The target is a DUF5640 domain-containing protein from Bacteroidales.

Target sequence: MSAVKKFGFLFLLTATMLAIPGCNKEENIVGTWSGYDPIEEISYTYTFNADGSYTLTGTEKGYNGNDGSVEFARFSEFGNYTFSKESSYLTMTGEKGVEVYKATISDKTLILSGIDVFITLTKQ

Starting nanobody, numbered sequentially along the chain: QVQLVESGGGLVQPGRSLRLSCAASGYINRLRKMAWYRQAPGKQRELVASISFFGNTYYADSVKGRFTISRDNGKNTVYLQMNSLKPEDTAVYYCNVSDKGYWGQGTQVTVSS

Predicted complex (target, then binder):
């Protein structure tokens, strides 16, 4: 009654933990999403990986240091994310800080809603 | 609801240096740039320098090689190191967060003999 039940209970908890899906966040936000901010002249691409990692890459307005001409500078950031389908909150933890958004997905559109910002992205 | 507070202005002789600081309270989205503008009496406000969250910078031609903008994202603070100051740099310097039009109160910089 004791040892077999304890082992079976532990095995059942382990199996339950393996069956509870991180897969829900993978189905909704996993993929590559691109957007453009015409005011800041920034193009950006988010990739959310199934393993909980993300990348942000893009270009933004910069200047050549030698002749002063306009150039678009590349940027990148890497980190980890969590996404709760129940709450719609996306948390991105990168080297330079943490960002929290409400993420709304409709068809091929992803909208990240934060304080004083809306970021509209299209699935690629 | 971002408040910007500039500091570090003052009266200095030509050729000297000043360092301006701008502390932001509240949240600033990582896709927004922070900038320094200046306004001399009787003139329009002009962009001096800007910096993105990712470290990309812009400088007006009149300050290139003399001014350096930097940013501490962990402290929501932007800095302007102003070297080799000239009388033409005399102005009120304003901190700005782009896109939303948040502005500080300004800090006076006077370069005079």
């Amino acid at each position: 009654m004791s040892a077999v039940k304890k082992f079976g209970f532990l095995f059942l908890l382990t199996a339950t933990m393996l069956a509870i899906p991180g897969c829900n966040k993978e189905e909704n936000i996993v993929g590559t999403w691109s957007g453009y901010d015409p005011i800041e002249e920034i193009s950006y691409t988010y990739t959310f990986n199934a393993d909980g990692s993300y990348t942000l890459t893009g270009t933004e307005k910069g200047y050549n240091g030698n002749d002063g001409s306009v150039e678009f500078a590349r940027f990148s950031e890497f980190g980890n994310y969590t996404f709760s389908k129940e709450s719609s909150y996306l948390t991105m933890t990168g080297e330079k800080g943490v960002e929290v958004y409400k993420a709304t997905i409709s068809d091929k559109t992803l909208i990240l809603s934060g304080i004083d910002v809306f970021i509209t992205l299209t699935k690629q | 609801q971002v408040q910007l507070v500039e500091s570090g202005g003052g009266l200095v002789q030509p050729g000297r240096s000043l360092r301006l600081s701008c502390a932001a309270s509240g949240y600033i989205n990582r896709l927004r740039k922070m900038a320094w503008y200046r306004q001399a009496p009787g003139k329009q406000r002009e962009l001096v320098a800007s910096i993105s969250f990712f470290g990309n910078t812009y400088y007006a031609d009149s300050v290139k090689g003399r001014f350096t903008i930097s940013r501490d994202n962990g402290k929501n603070t932007v800095y302007l190191q102003m070297n080799s100051l000239k009388p033409e740099d005399t102005a009120v310097y304003y901190c700005n967060v782009s896109d939303k039009g948040y502005w500080g109160q300004g800090t006076q910089v006077t370069v005079s003999s």

All structures and binding outcomes described here are computed, and none is measured.

## Round 1: Phe54Tyr

The binder's Phe54, in CDR2, rests against the target's Leu56 and Phe75. Phe54Tyr is predicted to strengthen binding, and this variant becomes the current lead.

The tyrosine stays against Phe75, trades Leu56 for the target's Lys96, and hydrogen-bonds to its Glu77. The site seems to suit a ring that covers nonpolar surface while offering a hydroxyl to a neighboring acid.

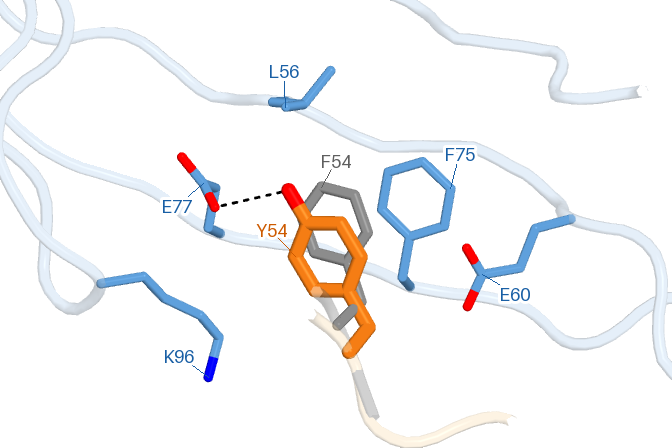
Phe54Tyr near the target's Leu56, Phe75, Glu77 and Lys96, with the old side chain gray, the new one orange and target residues blue. The close-ups each come from a single predicted structure, whose polar contacts are dashed; some don't hold up in repeat predictions, and the text doesn't count them.

## Round 2: Leu31Asp

In CDR1, Leu31 lies against Tyr44 and Ile119 on the target's strands. Replacing it with aspartate is predicted to destabilize the complex, so leucine stays.

Asp31 touches the target's Ile42 and hydrogen-bonds to Tyr44, but sits near the like-charged Asp37. The binder shifts, losing the bond from its Tyr54 to the target's Glu77. Repulsion and the cost of putting a charge on nonpolar surface probably outweigh the new contacts.

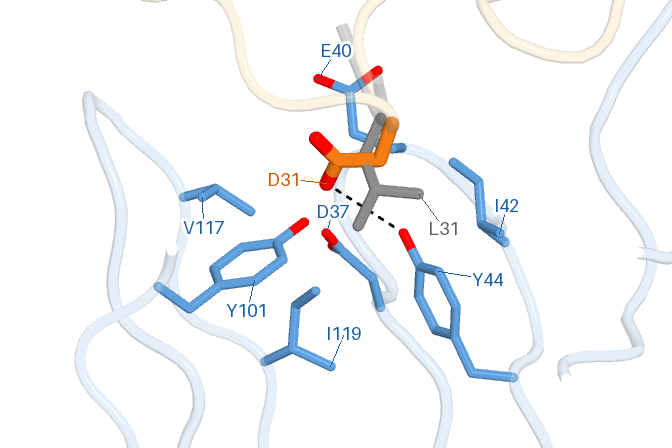
Leu31Asp with the target's Asp37, Ile42, Tyr44 and Ile119.

## Round 3: Tyr54Gln

Tyr54Gln removes the ring that meets the target's Phe75 and Lys96 and bonds to Glu77. It is predicted to weaken binding greatly and is dropped.

No reliable pose emerges. Glutamine can form hydrogen bonds too, so the likely problem is the loss of the broad aromatic surface.

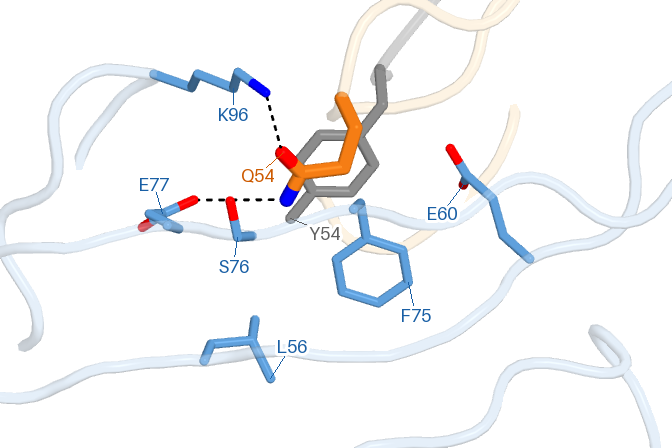
Tyr54Gln beside the target's Phe75, Glu77 and Lys96.

## Round 4: Phe53Tyr and Tyr58Gly

The binder's Phe53 leans on the target's Lys96, and its Tyr58 on the target's Tyr63. Together, Phe53Tyr and Tyr58Gly leave predicted binding about the same, and neither is kept.

Tyr53 adds a hydrogen bond to the Lys96 backbone. Gly58 only grazes Tyr63, which the binder's framework Leu47 now contacts. Gains and losses may cancel, or both edits may matter little.

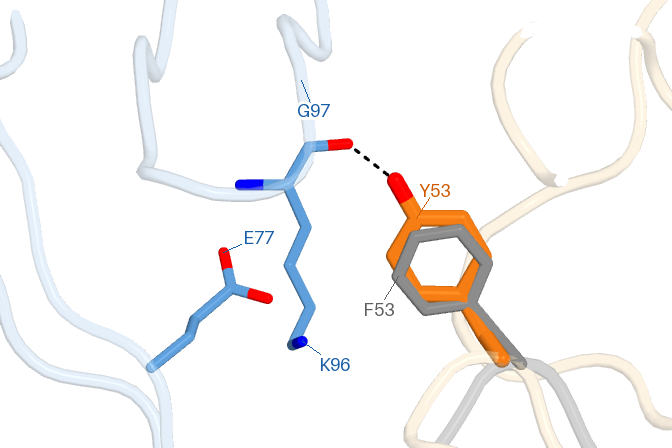
Phe53Tyr with the target's Glu77, Lys96 and Gly97.

## Round 5: Arg30His, Leu31Tyr and Phe53Glu

Arg30, in CDR1, forms salt bridges with the target's Glu77 and Glu99. Leu31 touches the target's Tyr44 and Ile119, and Phe53 its Lys96. The combination of Arg30His, Leu31Tyr and Phe53Glu is computed to be highly unfavorable and is discarded.

The binder cannot be placed with confidence. Removing a positive charge and adding a negative one near target acids could be costly, but no single edit can be blamed.

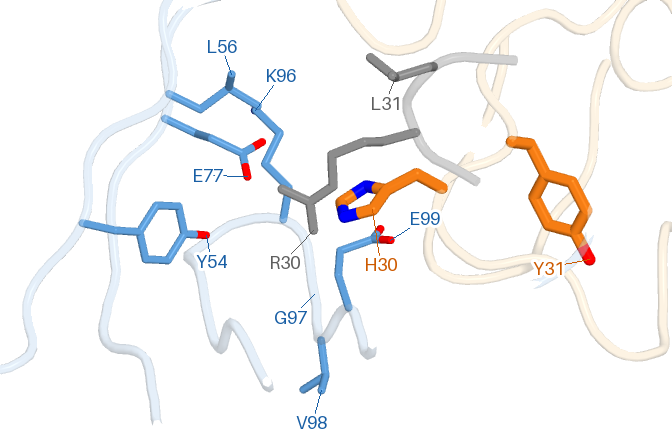
Arg30His and Leu31Tyr laid onto the earlier pose, near the target's Leu56, Glu77 and Glu99.

## Round 6: Arg30His

Here Arg30 changes alone, from the same position between the target's Glu77 and Glu99. Arg30His is predicted to impair binding, and arginine is retained.

Histidine hydrogen-bonds to both glutamates but forms no salt bridge. Shorter and mostly neutral, it probably cannot match arginine's attraction to this acidic pair. The loss is milder than in round 5, suggesting that the other edits there added to the damage.

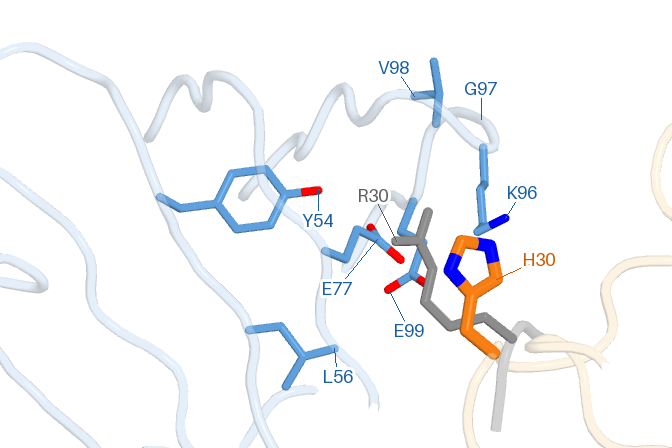
Arg30His with the target's Glu77, Gly97 and Glu99.

## Round 7: Asn29Ile and Arg30Lys

The binder's Asn29 hydrogen-bonds to the target's Glu99 and Tyr101 and touches Val117, while Arg30 bridges Glu77 and Glu99. Asn29Ile with Arg30Lys is predicted to destabilize the complex severely, so both are set aside.

The variant has no dependable pose. Isoleucine lacks asparagine's polar group, and lysine keeps the charge without arginine's wide array of hydrogen-bond donors. Either could be responsible.

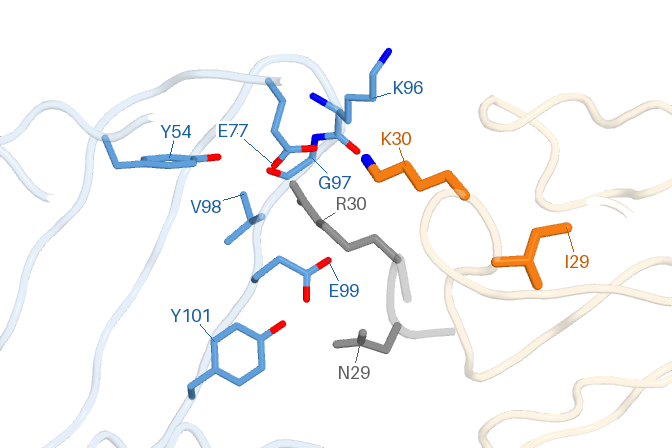
Asn29Ile and Arg30Lys laid onto the earlier pose, near the target's Glu77, Glu99 and Tyr101.

## Round 8: Ser52Arg

Ser52, in CDR2, hydrogen-bonds to the target's Glu60. The edit Ser52Arg is predicted to weaken binding and is not carried forward.

Arginine lies along Glu60, makes a salt bridge with the target's Glu40, and bonds to the backbones of Glu40 and Lys61. These contacts do not explain the loss, though immobilizing a long side chain may cost more than keeping serine's compact bond.

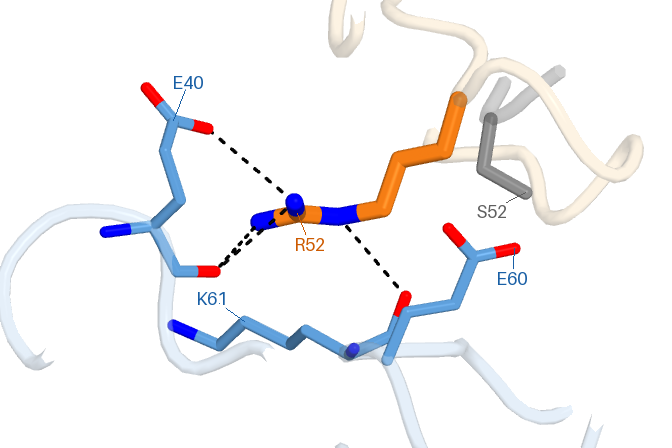
Ser52Arg among the target's Glu40, Glu60 and Lys61.

## Round 9: Arg32Lys

Arg32, in CDR1, hydrogen-bonds to the backbone of the target's Asp116. With Arg32Lys, predicted binding is essentially unchanged, and the current lead stands.

Lysine instead touches the target's Glu40 and forms a salt bridge with Asp37. One polar interaction apparently substitutes for another.

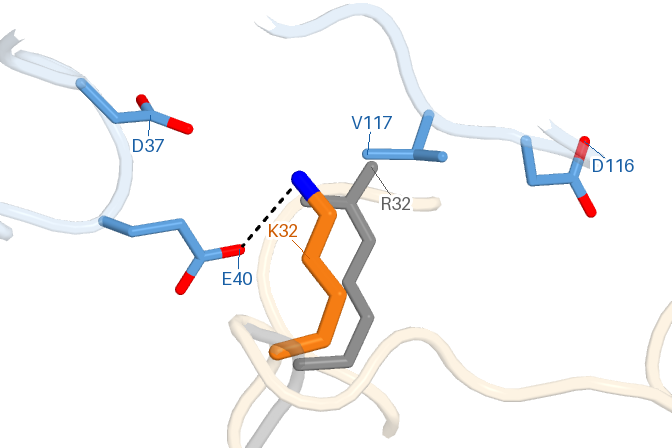
Arg32Lys with the target's Asp37, Glu40 and Asp116.

## Round 10: Leu31Phe and Asp99Gly

Leu31 contacts the target's Tyr44 and Ile119, while the binder's Asp99, in CDR3, sits close to the like-charged target Glu40. Leu31Phe and Asp99Gly together are predicted to stabilize the complex, and both enter the current lead.

Phe31 keeps leucine's partners and also reaches the target's Ile42, Leu56 and Phe75. Gly99 merely brushes Glu40. Fuller nonpolar packing and relief of repulsion are both plausible reasons, and their shares cannot be separated.

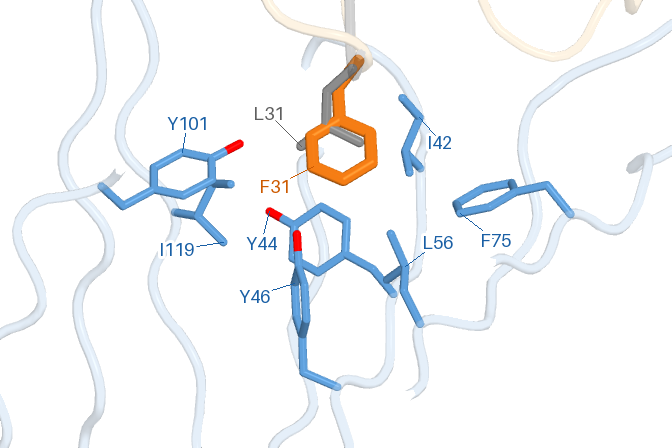
Leu31Phe with the target's Ile42, Tyr44, Leu56, Phe75 and Ile119.

## Round 11: Arg32Lys and Phe53Arg

Arg32 now has a salt bridge to the target's Glu40 as well as its bond to the Asp116 backbone, and Phe53 rests on the target's Lys96. Pairing Arg32Lys with Phe53Arg is computed to be unfavorable, so neither is adopted.

Lys32 keeps the bridge but loses the backbone bond. Arg53 bonds to the Lys96 backbone and bridges to the target's Glu99, so the contacts offer no clear explanation. Round 9 casts suspicion on Phe53Arg, but involved an earlier lead.

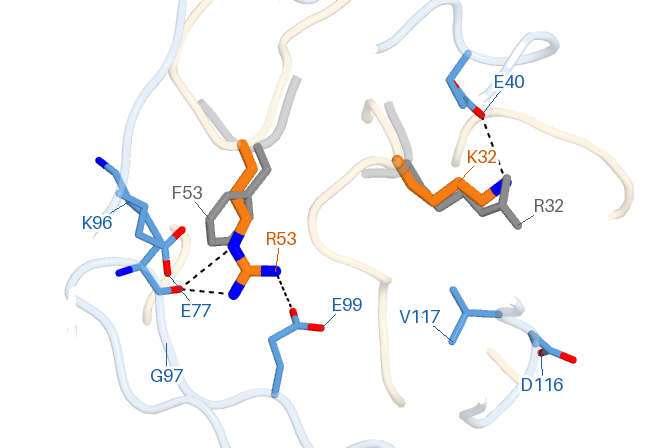
Arg32Lys and Phe53Arg near the target's Glu40, Lys96, Glu99 and Asp116.

## Round 12: Arg30Thr and Lys100Glu

Arg30 pairs with the target's Glu77 and Glu99, and Lys100, in CDR3, with its Asp116. Arg30Thr plus Lys100Glu is predicted to impair binding severely, and the pair is dropped.

Thr30 touches the target's Glu99 and Tyr101 and bonds to its Val100 backbone, while the binder's Glu100 finds no lasting partner. The binder's Tyr54 also loses hold of Glu77 and Lys96. Giving up salt bridges at both sites likely hurts on such an acidic surface.

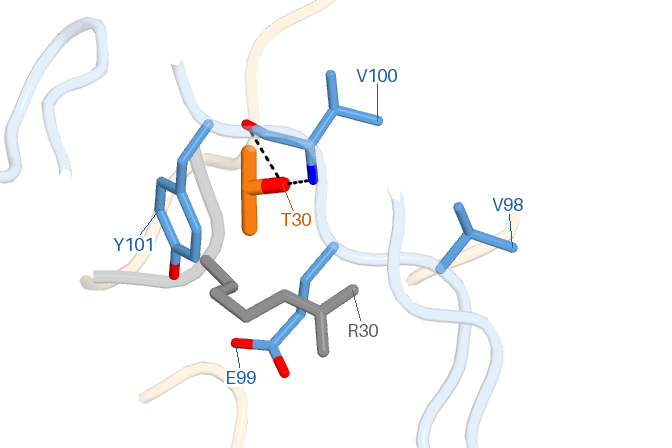
Arg30Thr near the target's Glu99, Val100 and Tyr101, with the earlier binder laid onto the new pose.

## Round 13: Phe31Ile

The binder's Phe31 spans the target's Ile42, Tyr44, Leu56, Phe75 and Ile119. Predicted binding weakens with Phe31Ile, so phenylalanine remains.

Ile31 makes no consistent contact with the target, and nearby contacts rearrange. Being nonpolar seems insufficient here: isoleucine, smaller and branched near the backbone, probably has the wrong shape to reach this patch.

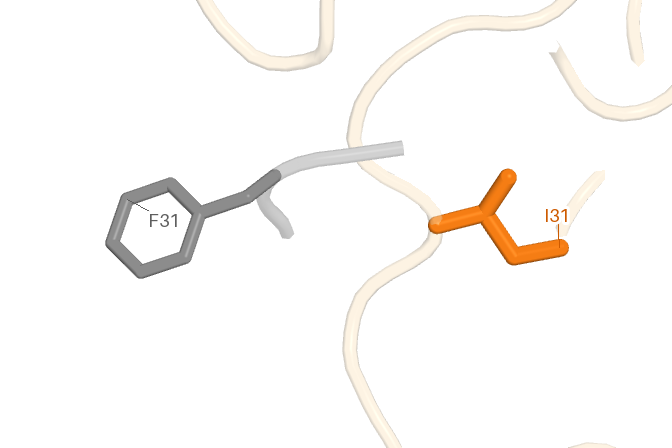
Phe31Ile, with the earlier binder laid onto the new pose.

## Round 14: Tyr27Ile

Tyr27, in CDR1, hydrogen-bonds to the target's Glu99 and touches Ile115. Tyr27Ile is computed to be roughly neutral and is not kept.

Isoleucine settles against the target's Val117 instead. The tyrosine's hydrogen bond appears replaceable, perhaps offset by this nonpolar contact.

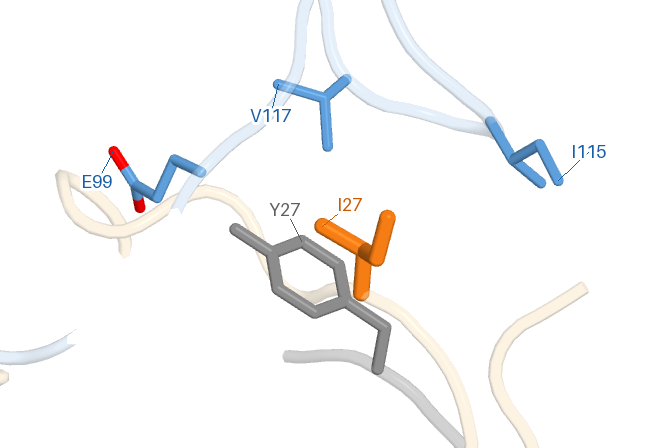
Tyr27Ile with the target's Glu99, Ile115 and Val117.

## Round 15: Arg32Asn, Ser98Thr and Tyr102Trp

Arg32 engages the target's Glu40 and Asp116 backbone. In CDR3, Ser98 hydrogen-bonds to Glu40, and Tyr102 only skims Asp116. Arg32Asn, Ser98Thr and Tyr102Trp are jointly predicted to improve binding, and all three join the current lead.

Asn32 has little contact with Glu40, Thr98 preserves serine's bond, and Trp102 lies against Asp116. New hydrogen bonds link the binder's Gly99 backbone to Glu40, its Lys100 to the Asp116 backbone, and its Lys33 to the target's Lys61 backbone. CDR3 may sit more snugly against the target's loops, though no edit can be credited alone.

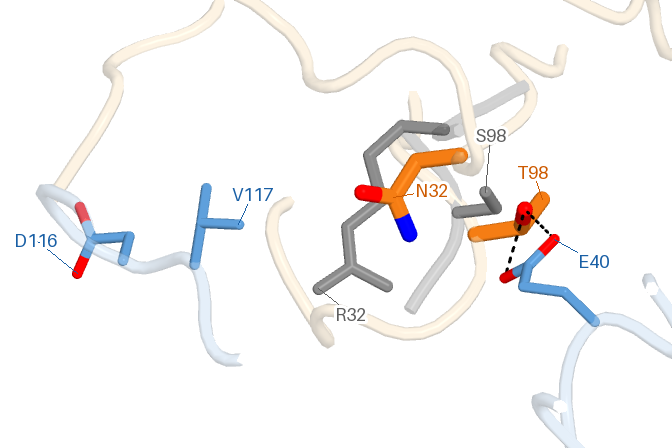
Arg32Asn and Ser98Thr with the target's Glu40, Asp116 and Val117.

## Round 16: Phe31Met, Tyr54Arg and Tyr58Asn

Phe31 covers its nonpolar patch, now including the target's Tyr46. Tyr54 meets the target's Glu60, Phe75, Glu77 and Lys96, and Tyr58 its Tyr63. Phe31Met, Tyr54Arg and Tyr58Asn together are predicted to weaken binding drastically, and none is kept.

No trustworthy pose is found. Rounds 3 and 13 suggest that losing the rings at 54 and 31 contributes, although these particular replacements are not tested separately.

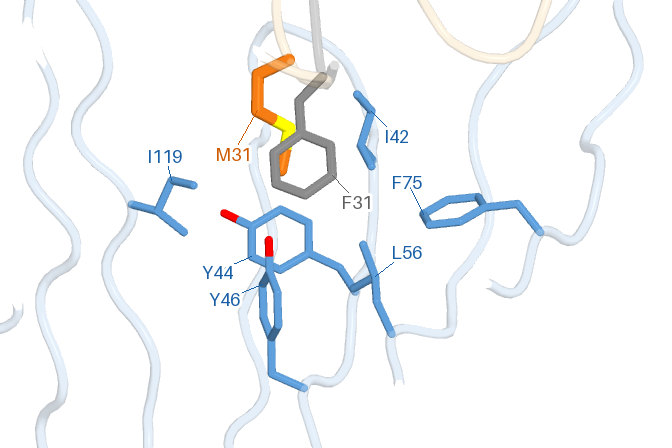
Phe31Met with the target's Ile42, Tyr44, Tyr46, Leu56, Phe75 and Ile119.

## Round 17: Arg30His and Ser52Glu

Arg30 bridges the target's Glu77 and Glu99, and Ser52 bonds to its Glu60. Combining Arg30His with Ser52Glu is computed to be very unfavorable, leaving the current lead in place.

The binder's position becomes uncertain. Histidine alone was unfavorable in round 6, and a glutamate facing Glu60 would probably add repulsion.

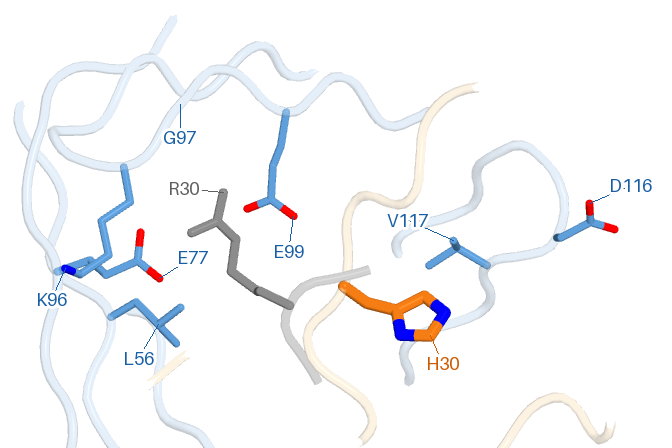
Arg30His laid onto the earlier pose, near the target's Glu77, Gly97 and Glu99.

## What the target wants

The best design overall comes from round 15 and carries Leu31Phe, Arg32Asn, Phe54Tyr, Ser98Thr, Asp99Gly and Tyr102Trp. It is predicted to bind far more strongly than the starting nanobody, with moderate confidence in the modelled interface.

Final sequence: QVQLVESGGGLVQPGRSLRLSCAASGYINRFNKMAWYRQAPGKQRELVASISFYGNTYYADSVKGRFTISRDNGKNTVYLQMNSLKPEDTAVYYCNVTGKGWWGQGTQVTVSS

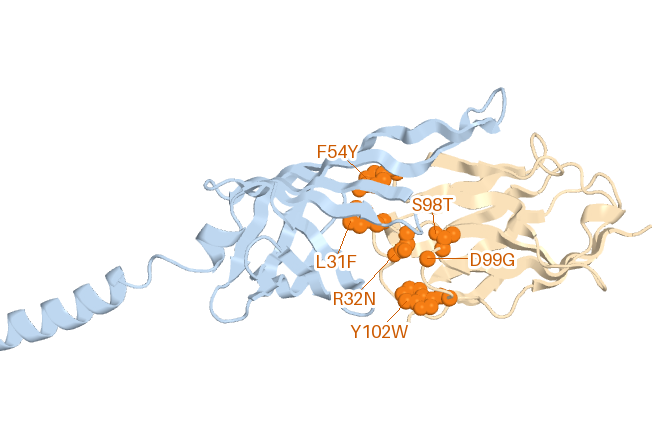
The final complex, with the target pale blue, the binder pale orange and side chains that differ from the start shown as orange spheres.

The predictions favor aromatic rings on the target's strands. Phenylalanine at binder position 31 covers Ile42, Tyr44, Tyr46, Leu56, Phe75 and Ile119, while tyrosine at 54 combines packing against Phe75 with a bond to Glu77. Beside them, arginine at 30 is preferred for the target's Glu77 and Glu99.

Around this core, the favored design presents polar groups: the binder's Asn29 to the target's Tyr101, Ser52 to Glu60, Thr98 to Glu40, and Lys100 to the Asp116 backbone, with Trp102 resting against that aspartate. The evidence for most of these comes from combined edits. Binder positions 27 and 32 appear more tolerant, and 58 may be too.

The predictions argue against giving up the rings at 31 and 54, replacing Arg30, or placing acids near the target's Asp37, Glu40, Glu60 or Asp116. Positive charge is no general remedy, however: arginine at 52 gains a salt bridge and is still predicted to weaken binding.